Engineer: The binder covers a largely helical patch, with several arginines and a tyrosine, on a TetR family transcriptional regulator from Lactobacillaceae.

The target is: MQVNTEDARTVRSKQALKDAALNFISHGQDFSIANLLEATEVSRGTFYRHYANKNALIRDVNQDLIQEILDQIDEQFPVARVINLVQERAAFYHQSLNMAINPSFYPELLRQLRQAAGYRLKQVTDPNVRRDLLYQGEVIMAGFWACLARWLTNNMELSQAKLLREFTEIFRISIGANSQTALIWFNFEPLP

The starting minibinder, 64 residues long, is: GRERVVDLLAGLNEFFDAAPDSPLYPRAYALNERLARYYFAEGGSTESAEFREIAREIEEVLAS

Backbone model:
Amino acid sequence: MQVNTEDARTVRSKQALKDAALNFISHGQDFSIANLLEATEVSRGTFYRHYANKNALIRDVNQDLIQEILDQIDEQFPVARVINLVQERAAFYHQSLNMAINPSFYPELLRQLRQAAGYRLKQVTDPNVRRDLLYQGEVIMAGFWACLARWLTNNMELSQAKLLREFTEIFRISIGANSQTALIWFNFEPLP
Amino acid sequence: GRERVVDLLAGLNEFFDAAPDSPLYPRAYALNERLARYYFAEGGSTESAEFREIAREIEEVLAS
């Protein structure tokens, strides 16, 4: 279909800025707006038409990556698929989960996953069990992302399948009596 | 309108780069976020009293 020339240029400029920011983050490089403008040949005026500052651009990039994870959620948090996504973007997650140059990513990821878990766990009719699972889920998620951060630091020395098995065992030990109810949210099925 | 917003944002961000240790940095950053919320998130007019106040405060910081 025909695209308006101004609309196409606007889309290309915004995407160019986002791609450059993603690239800087993935290489562990702090950067300025000037660095972005030089790397993309986007004008200063065009940048400020889209973003109020560098952090606004980084938040938009972070949201894209968070959405990639949210798009895998079909009622459950798919642990194996998330491990695979993290490996596919290992450089980004290495920088962002270790909170080195992209410290806003992890808190926002957790906030959105917490919302998804809370929505799903509404099916648990006993409010005491639901509350307990929400607290347990906080520990499990913090542990999961910490394991992934360690795995990335160690150059992904474990296979995805091995990592999944190690974490599944930690999950079973940690959650105990509520483990079957917690599977309303957590899915540990391996990739096909 | 939009050119005015772009000029204010550019000035603030040049200030952030040039003066990372300024005691005015937290106020400048708060004004940057306030302008962004007013204009981009809320669709606020550049003809309003609220915009004029935001612009005035930004100009005050940048003149310091």

Analyst: Its first two helices face that patch. Every structure and binding verdict here is computed rather than measured.

Engineer: The first step is Glu14 to Pro, in helix 1, where the glutamate forms a salt bridge with target Arg44. Would you expect a looser hold?

Analyst: Yes, the predicted hold is far looser, with no reliable bound pose. Proline lacks the backbone hydrogen that a helix needs, so it probably distorts helix 1.

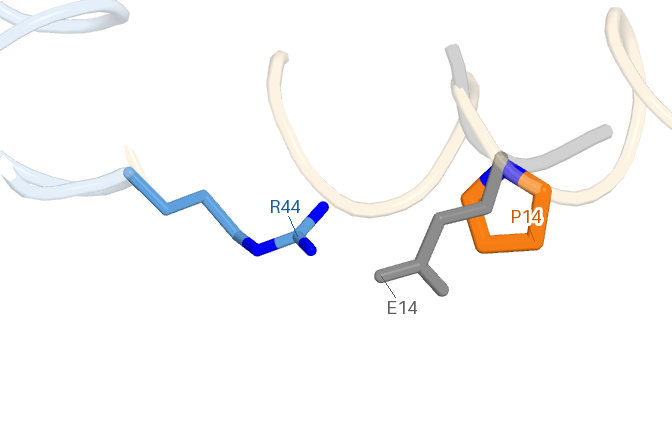
Glu14 to Pro overlaid on the earlier pose near Arg44, with the old side chain gray, the new one orange and target residues blue. Each close-up shows one of several predicted models, with close polar atoms joined by dashes; the text counts only contacts that most of the models share.

Engineer: Binder Ala10, in the same helix, rests against target Tyr48. What does Ala10 to Val do to predicted binding?

Analyst: Predicted strength drops sharply, and the model cannot place the binder with confidence. Valine branches right beside the backbone, which may crowd the tyrosine and suits a helix less well.

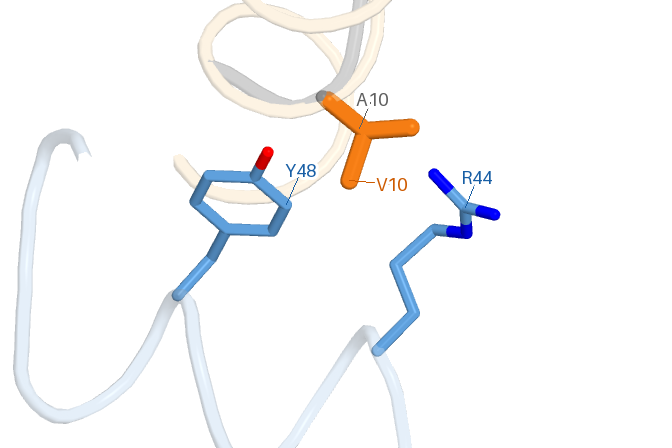
Ala10 to Val overlaid on the earlier pose, with target Arg44 and Tyr48.

Engineer: Leu9 in helix 1 packs against target Tyr48 and Ala52. Is Leu9 to Arg stronger, weaker or unchanged?

Analyst: Much weaker in the prediction, with no dependable pose. It likely spoils a hydrophobic contact while bringing positive charge to an already positive surface.

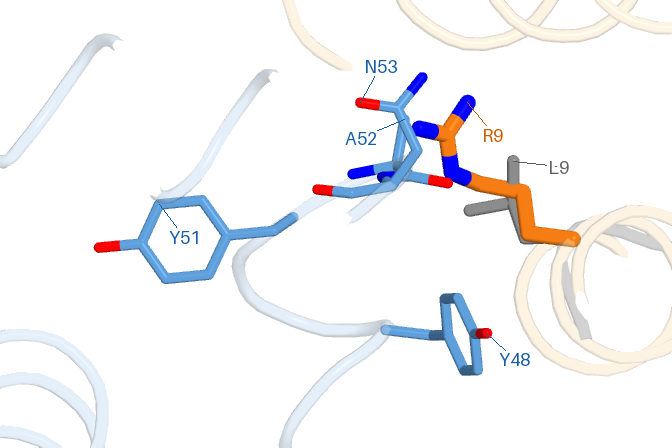
Leu9 to Arg overlaid on the earlier pose, with target Tyr48, Tyr51, Ala52 and Asn53.

Engineer: Now Ala10 to Asp, Ala19 to His and Val61 to Ile together. Ala10 touches target Tyr48, while Ala19 in a loop and Val61 in helix 3 make no steady contact. Upgrade or downgrade?

Analyst: A large predicted upgrade, and all three carry forward as the current lead. Asp10 packs against target Arg44 and Tyr48, forming a salt bridge with the first and hydrogen bonds with the second. His19 and Ile61 make no lasting contact. The charge pairing looks suitable, but this step cannot assign credit to any one swap.

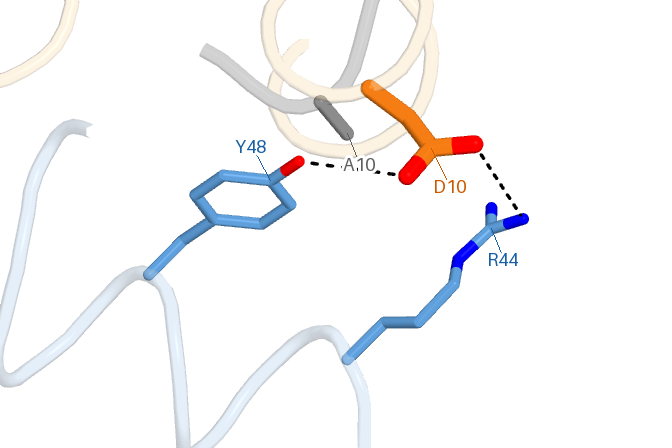
Ala10 to Asp, with target Arg44 and Tyr48.

Engineer: Take Asp7 to Gly, Asp10 to Ser and Phe40 to Leu. Asp7 has no steady partner, Asp10 has those contacts, and Phe40 in helix 2 lies against target Tyr48 and Arg49. Is binding preserved?

Analyst: No, predicted binding is greatly reduced and the pose is uncertain. Glycine may destabilize the helix, serine gives up the charge, and leucine lacks the broad ring. Any of them could be responsible.

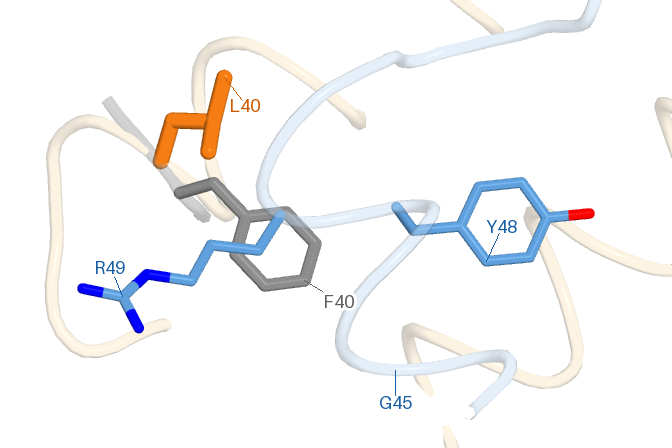
Phe40 to Leu overlaid on the earlier pose, with target Gly45, Tyr48 and Arg49.

Engineer: Binder Asp21 sits in a loop with no regular target contact. Would you expect Asp21 to Arg to loosen the hold?

Analyst: No, the modelled hold is about the same, so the current lead stays. Arginine finds no partner either, which probably explains why reversing the charge matters so little.

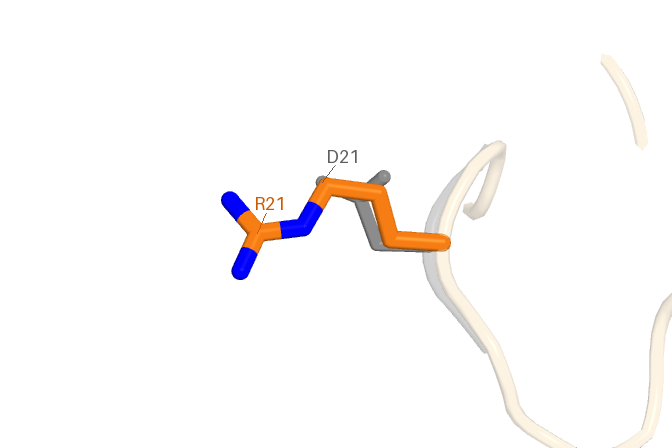
Asp21 to Arg, with no target residue close enough to draw.

Engineer: What is the impact of Asp10 to Leu, replacing the binder residue that bonds to target Arg44 and Tyr48?

Analyst: Computed binding strength falls steeply, and no convincing pose emerges. Leucine cannot make those polar bonds, but valine also fared badly where alanine had served, so hydrophobic bulk may be the trouble.

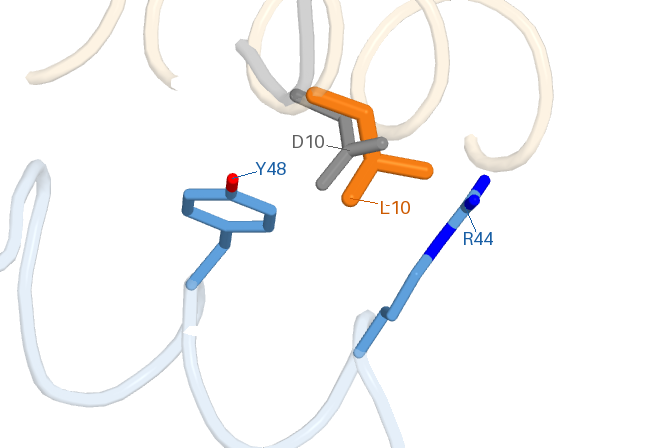
Asp10 to Leu overlaid on the earlier pose, with target Arg44 and Tyr48.

Engineer: Asn13 in helix 1 touches target Ile33 and Asn53 and hydrogen bonds to the backbone of Ala52. Where does Asn13 to Phe belong: stronger, weaker or no change?

Analyst: Far weaker, by prediction, with no trustworthy placement. The ring cannot replace the hydrogen bond and is probably too large for the space.

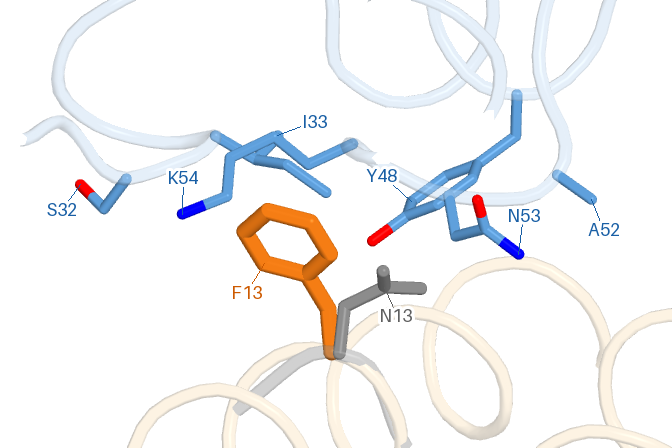
Asn13 to Phe overlaid on the earlier pose, with target Ser32, Ile33, Tyr48, Ala52, Asn53 and Lys54.

Engineer: Asp10 to Ala restores the original residue in place of the one bonded to target Arg44 and Tyr48. Upgrade or downgrade?

Analyst: Neither, a sideways move in the prediction, and the current lead keeps Asp10. Alanine still packs against both residues without the polar bonds, while binder Val6 loses touch with Tyr48. So the salt bridge seems dispensable, and the earlier gain may owe more to His19 or Ile61, though their contacts don't explain how.

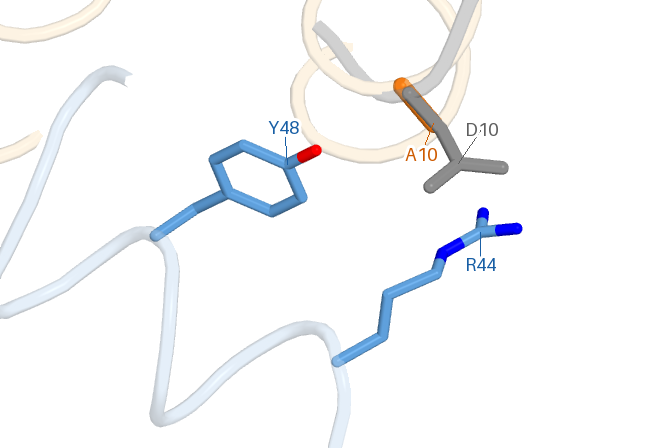
Asp10 to Ala, with target Arg44 and Tyr48.

Engineer: Arg2, at the start of helix 1, now touches target Gly45 and hydrogen bonds to its backbone. Does binding survive Arg2 to Glu?

Analyst: It is predicted to survive and improve, so Glu2 joins the current lead. It forms a salt bridge with target Arg49, although binder Asn13 loses its bond to Ala52. Replacing a positive charge near that arginine with a negative one is the likely benefit.

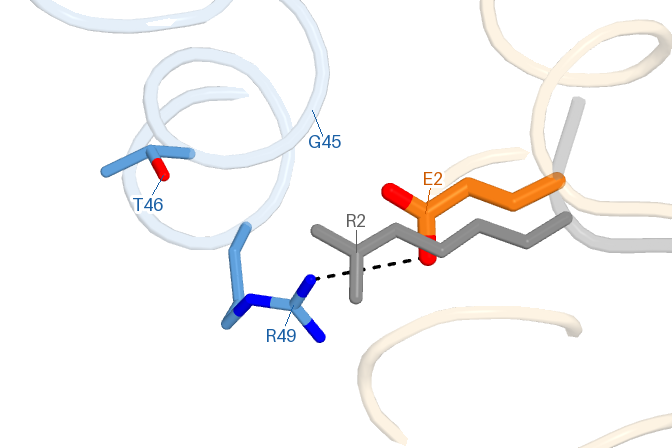
Arg2 to Glu, with target Gly45, Thr46 and Arg49.

Engineer: Binder Glu14 has no steady target contact in the current lead. Would you expect Glu14 to Arg to loosen the hold?

Analyst: No, the predicted hold tightens, and Arg14 is kept. It sits near target Arg44, a like charge, so its own contacts don't explain the gain. Elsewhere, binder Val6 gains packing with Gly45, Asn13 recovers its bond to Ala52, and Asp10 loses a backbone hydrogen bond with Tyr48. The binder may be settling a little differently.

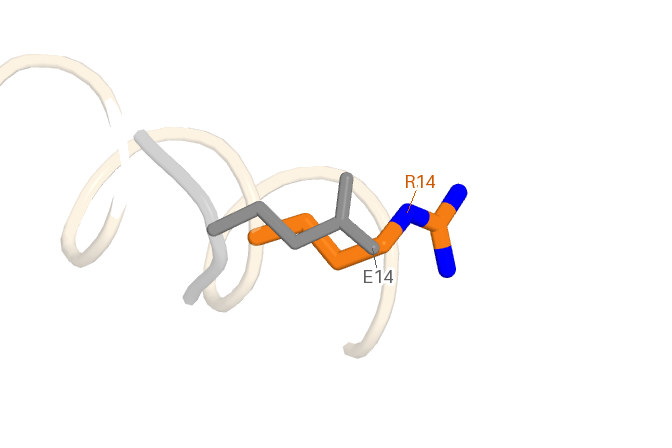
Glu14 to Arg, with no target residue near enough to show.

Engineer: Consider Asp10 to Gln, Phe16 to Glu and Glu33 to Ile. Asp10 bonds to target Arg44 and Tyr48, Phe16 in helix 1 grazes Asn53, and Glu33 in helix 2 pairs with Arg59. What happens to binding strength?

Analyst: It decreases greatly in the model, leaving no credible pose. Both salt bridges become impossible, and a charge replaces a ring that may support the fold. Their separate effects are unknown.

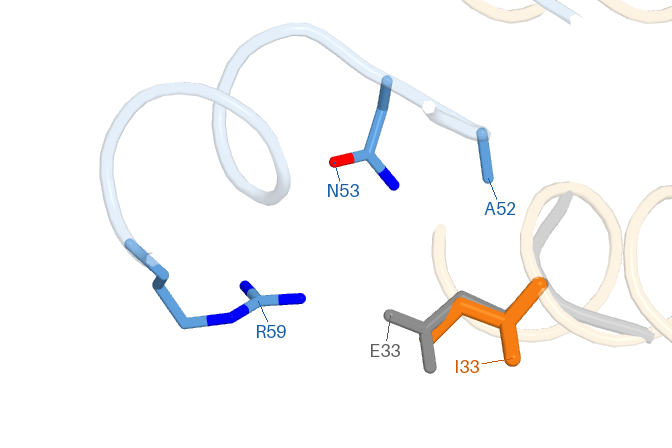
Glu33 to Ile overlaid on the earlier pose, with target Ala52, Asn53 and Arg59.

Engineer: Next come Asp7 to Glu, Glu33 to His and Phe40 to Ile. Asp7 now forms a salt bridge with target Arg44, Glu33 forms one with Arg59, and Phe40 packs against Tyr48 and Arg49. Stronger, weaker or no change?

Analyst: Predicted to be much weaker. Glu7 has no steady partner, His33 only brushes target Ala52 and Asn53, and Ile40 hardly reaches Arg49. Binder Tyr39 picks up contacts with Tyr48 and Arg49, but these apparently cannot offset the combined loss of salt bridges and ring packing.

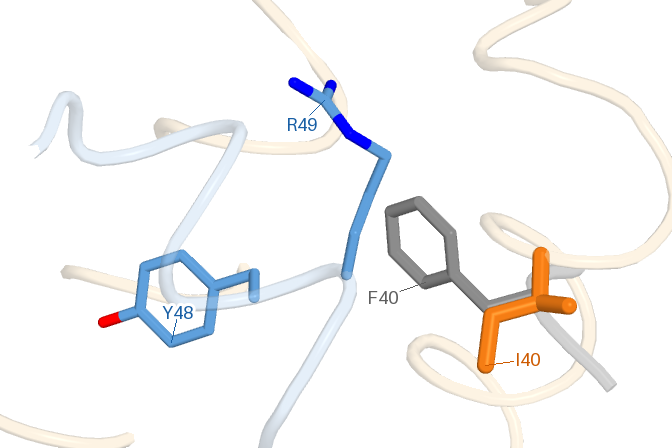
Phe40 to Ile, with target Tyr48 and Arg49.

Engineer: How about Glu2 to Lys, Asn32 to Asp and Phe40 to Leu? Glu2 pairs with target Arg49, Asn32 in helix 2 hydrogen bonds to Asn53 and the Ala52 backbone, and Phe40 lies against Tyr48 and Arg49. Upgrade or downgrade?

Analyst: A large predicted downgrade, with the pose in doubt. Lysine may repel Arg49, aspartate cannot donate a hydrogen bond as asparagine does, and leucine offers less surface. The blame cannot be divided among them.

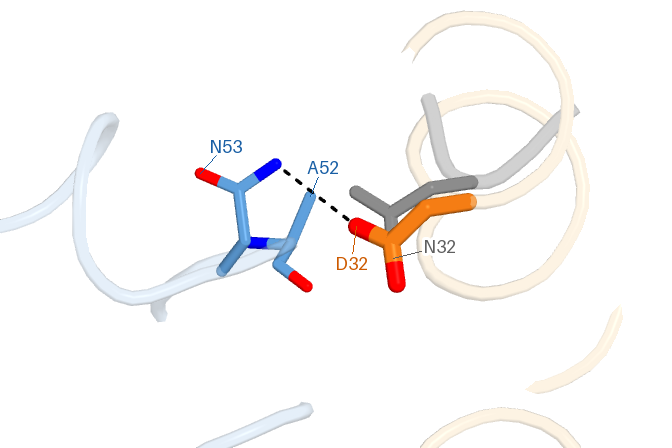
Asn32 to Asp, with target Ala52 and Asn53.

Engineer: Is binding preserved with Asn32 to Tyr alone? The asparagine packs against target Ala52 as well as making those hydrogen bonds.

Analyst: No, expected binding is far lower, and the model finds no secure arrangement. A compact amide fits close to the target backbone, where a long aromatic side chain probably cannot.

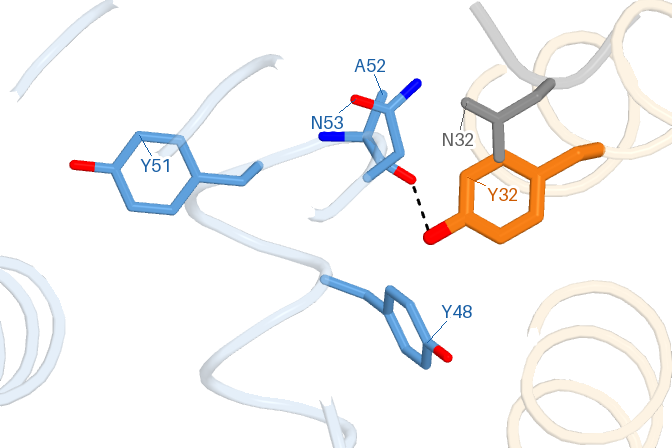
Asn32 to Tyr overlaid on the earlier pose, with target Tyr48, Tyr51, Ala52 and Asn53.

Engineer: Val6 in helix 1 nestles against target Arg44, Gly45 and Tyr48. Would you expect Val6 to Leu to loosen the hold?

Analyst: No, the computed hold is essentially unchanged, and Val6 stays. Leucine touches the same residues, so the site seems to accept either. Nearby gains, including a salt bridge from binder Glu3 to Arg44, bring no clear benefit.

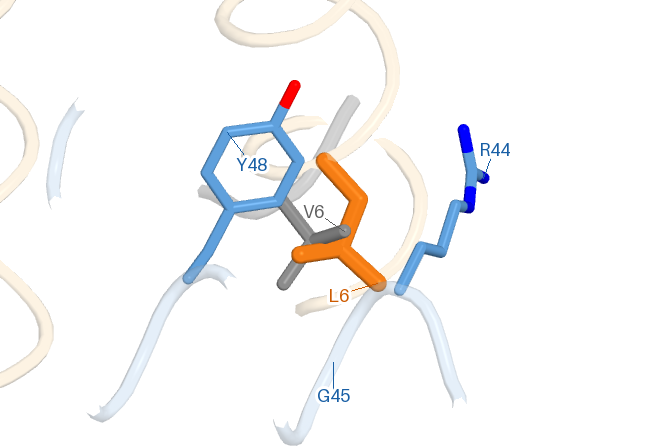
Val6 to Leu, with target Arg44, Gly45 and Tyr48.

Engineer: Binder Thr46 lies in a loop without steady target contact. What is the impact of Thr46 to Val?

Analyst: Predicted strength is about the same, and the swap is not kept. Valine is similar in size and also makes no lasting contact, so the interface probably feels little difference.

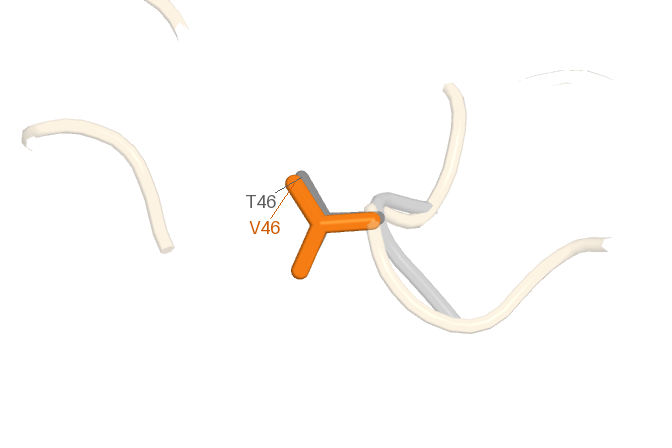
Thr46 to Val, with no target residue within drawing range.

Engineer: Which design comes out best overall?

Analyst: The current lead, carrying Arg2 to Glu, Ala10 to Asp, Glu14 to Arg, Ala19 to His and Val61 to Ile. Its predicted binding is far better than the start's, and its modelled interface is confident.

Its sequence is: GEERVVDLLDGLNRFFDAHPDSPLYPRAYALNERLARYYFAEGGSTESAEFREIAREIEEILAS

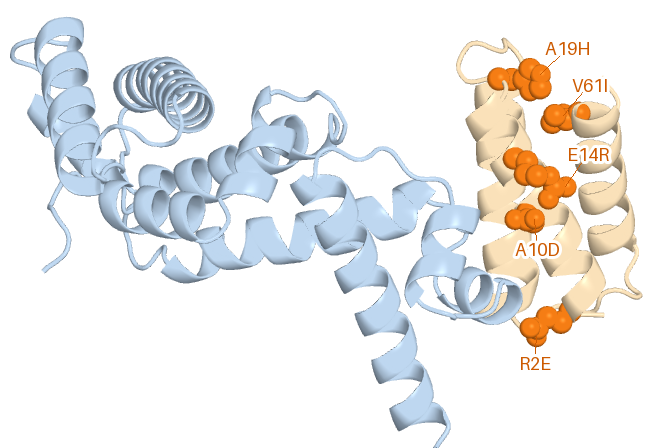
The whole final complex, target pale blue and binder pale orange, with side chains that differ from the start as orange spheres.

Engineer: So what does this target want from a binder?

Analyst: The predictions favor hydrophobic packing around target Tyr48, using valine or leucine at binder position 6, leucine at 9 and phenylalanine at 40, although that last position only changed alongside others. Position 10 takes alanine or aspartate. Asparagines at 13 and 32 supply compact hydrogen bonding around target Ala52 and Asn53, with binder Tyr29 also bonding to Asn53 and Arg59.

Acidic binder residues meet the target's positive charges: Glu2 with Arg49, Asp7 and Asp10 with Arg44, Asp17 with Lys54, and Glu33 with Arg59. Only Glu2 has a predicted gain of its own, and the favorable result for Arg14 shows that charge matching is not the whole story.

The predictions argue against proline within helix 1, arginine at 9, valine or leucine at 10, and aromatic rings at 13 or 32.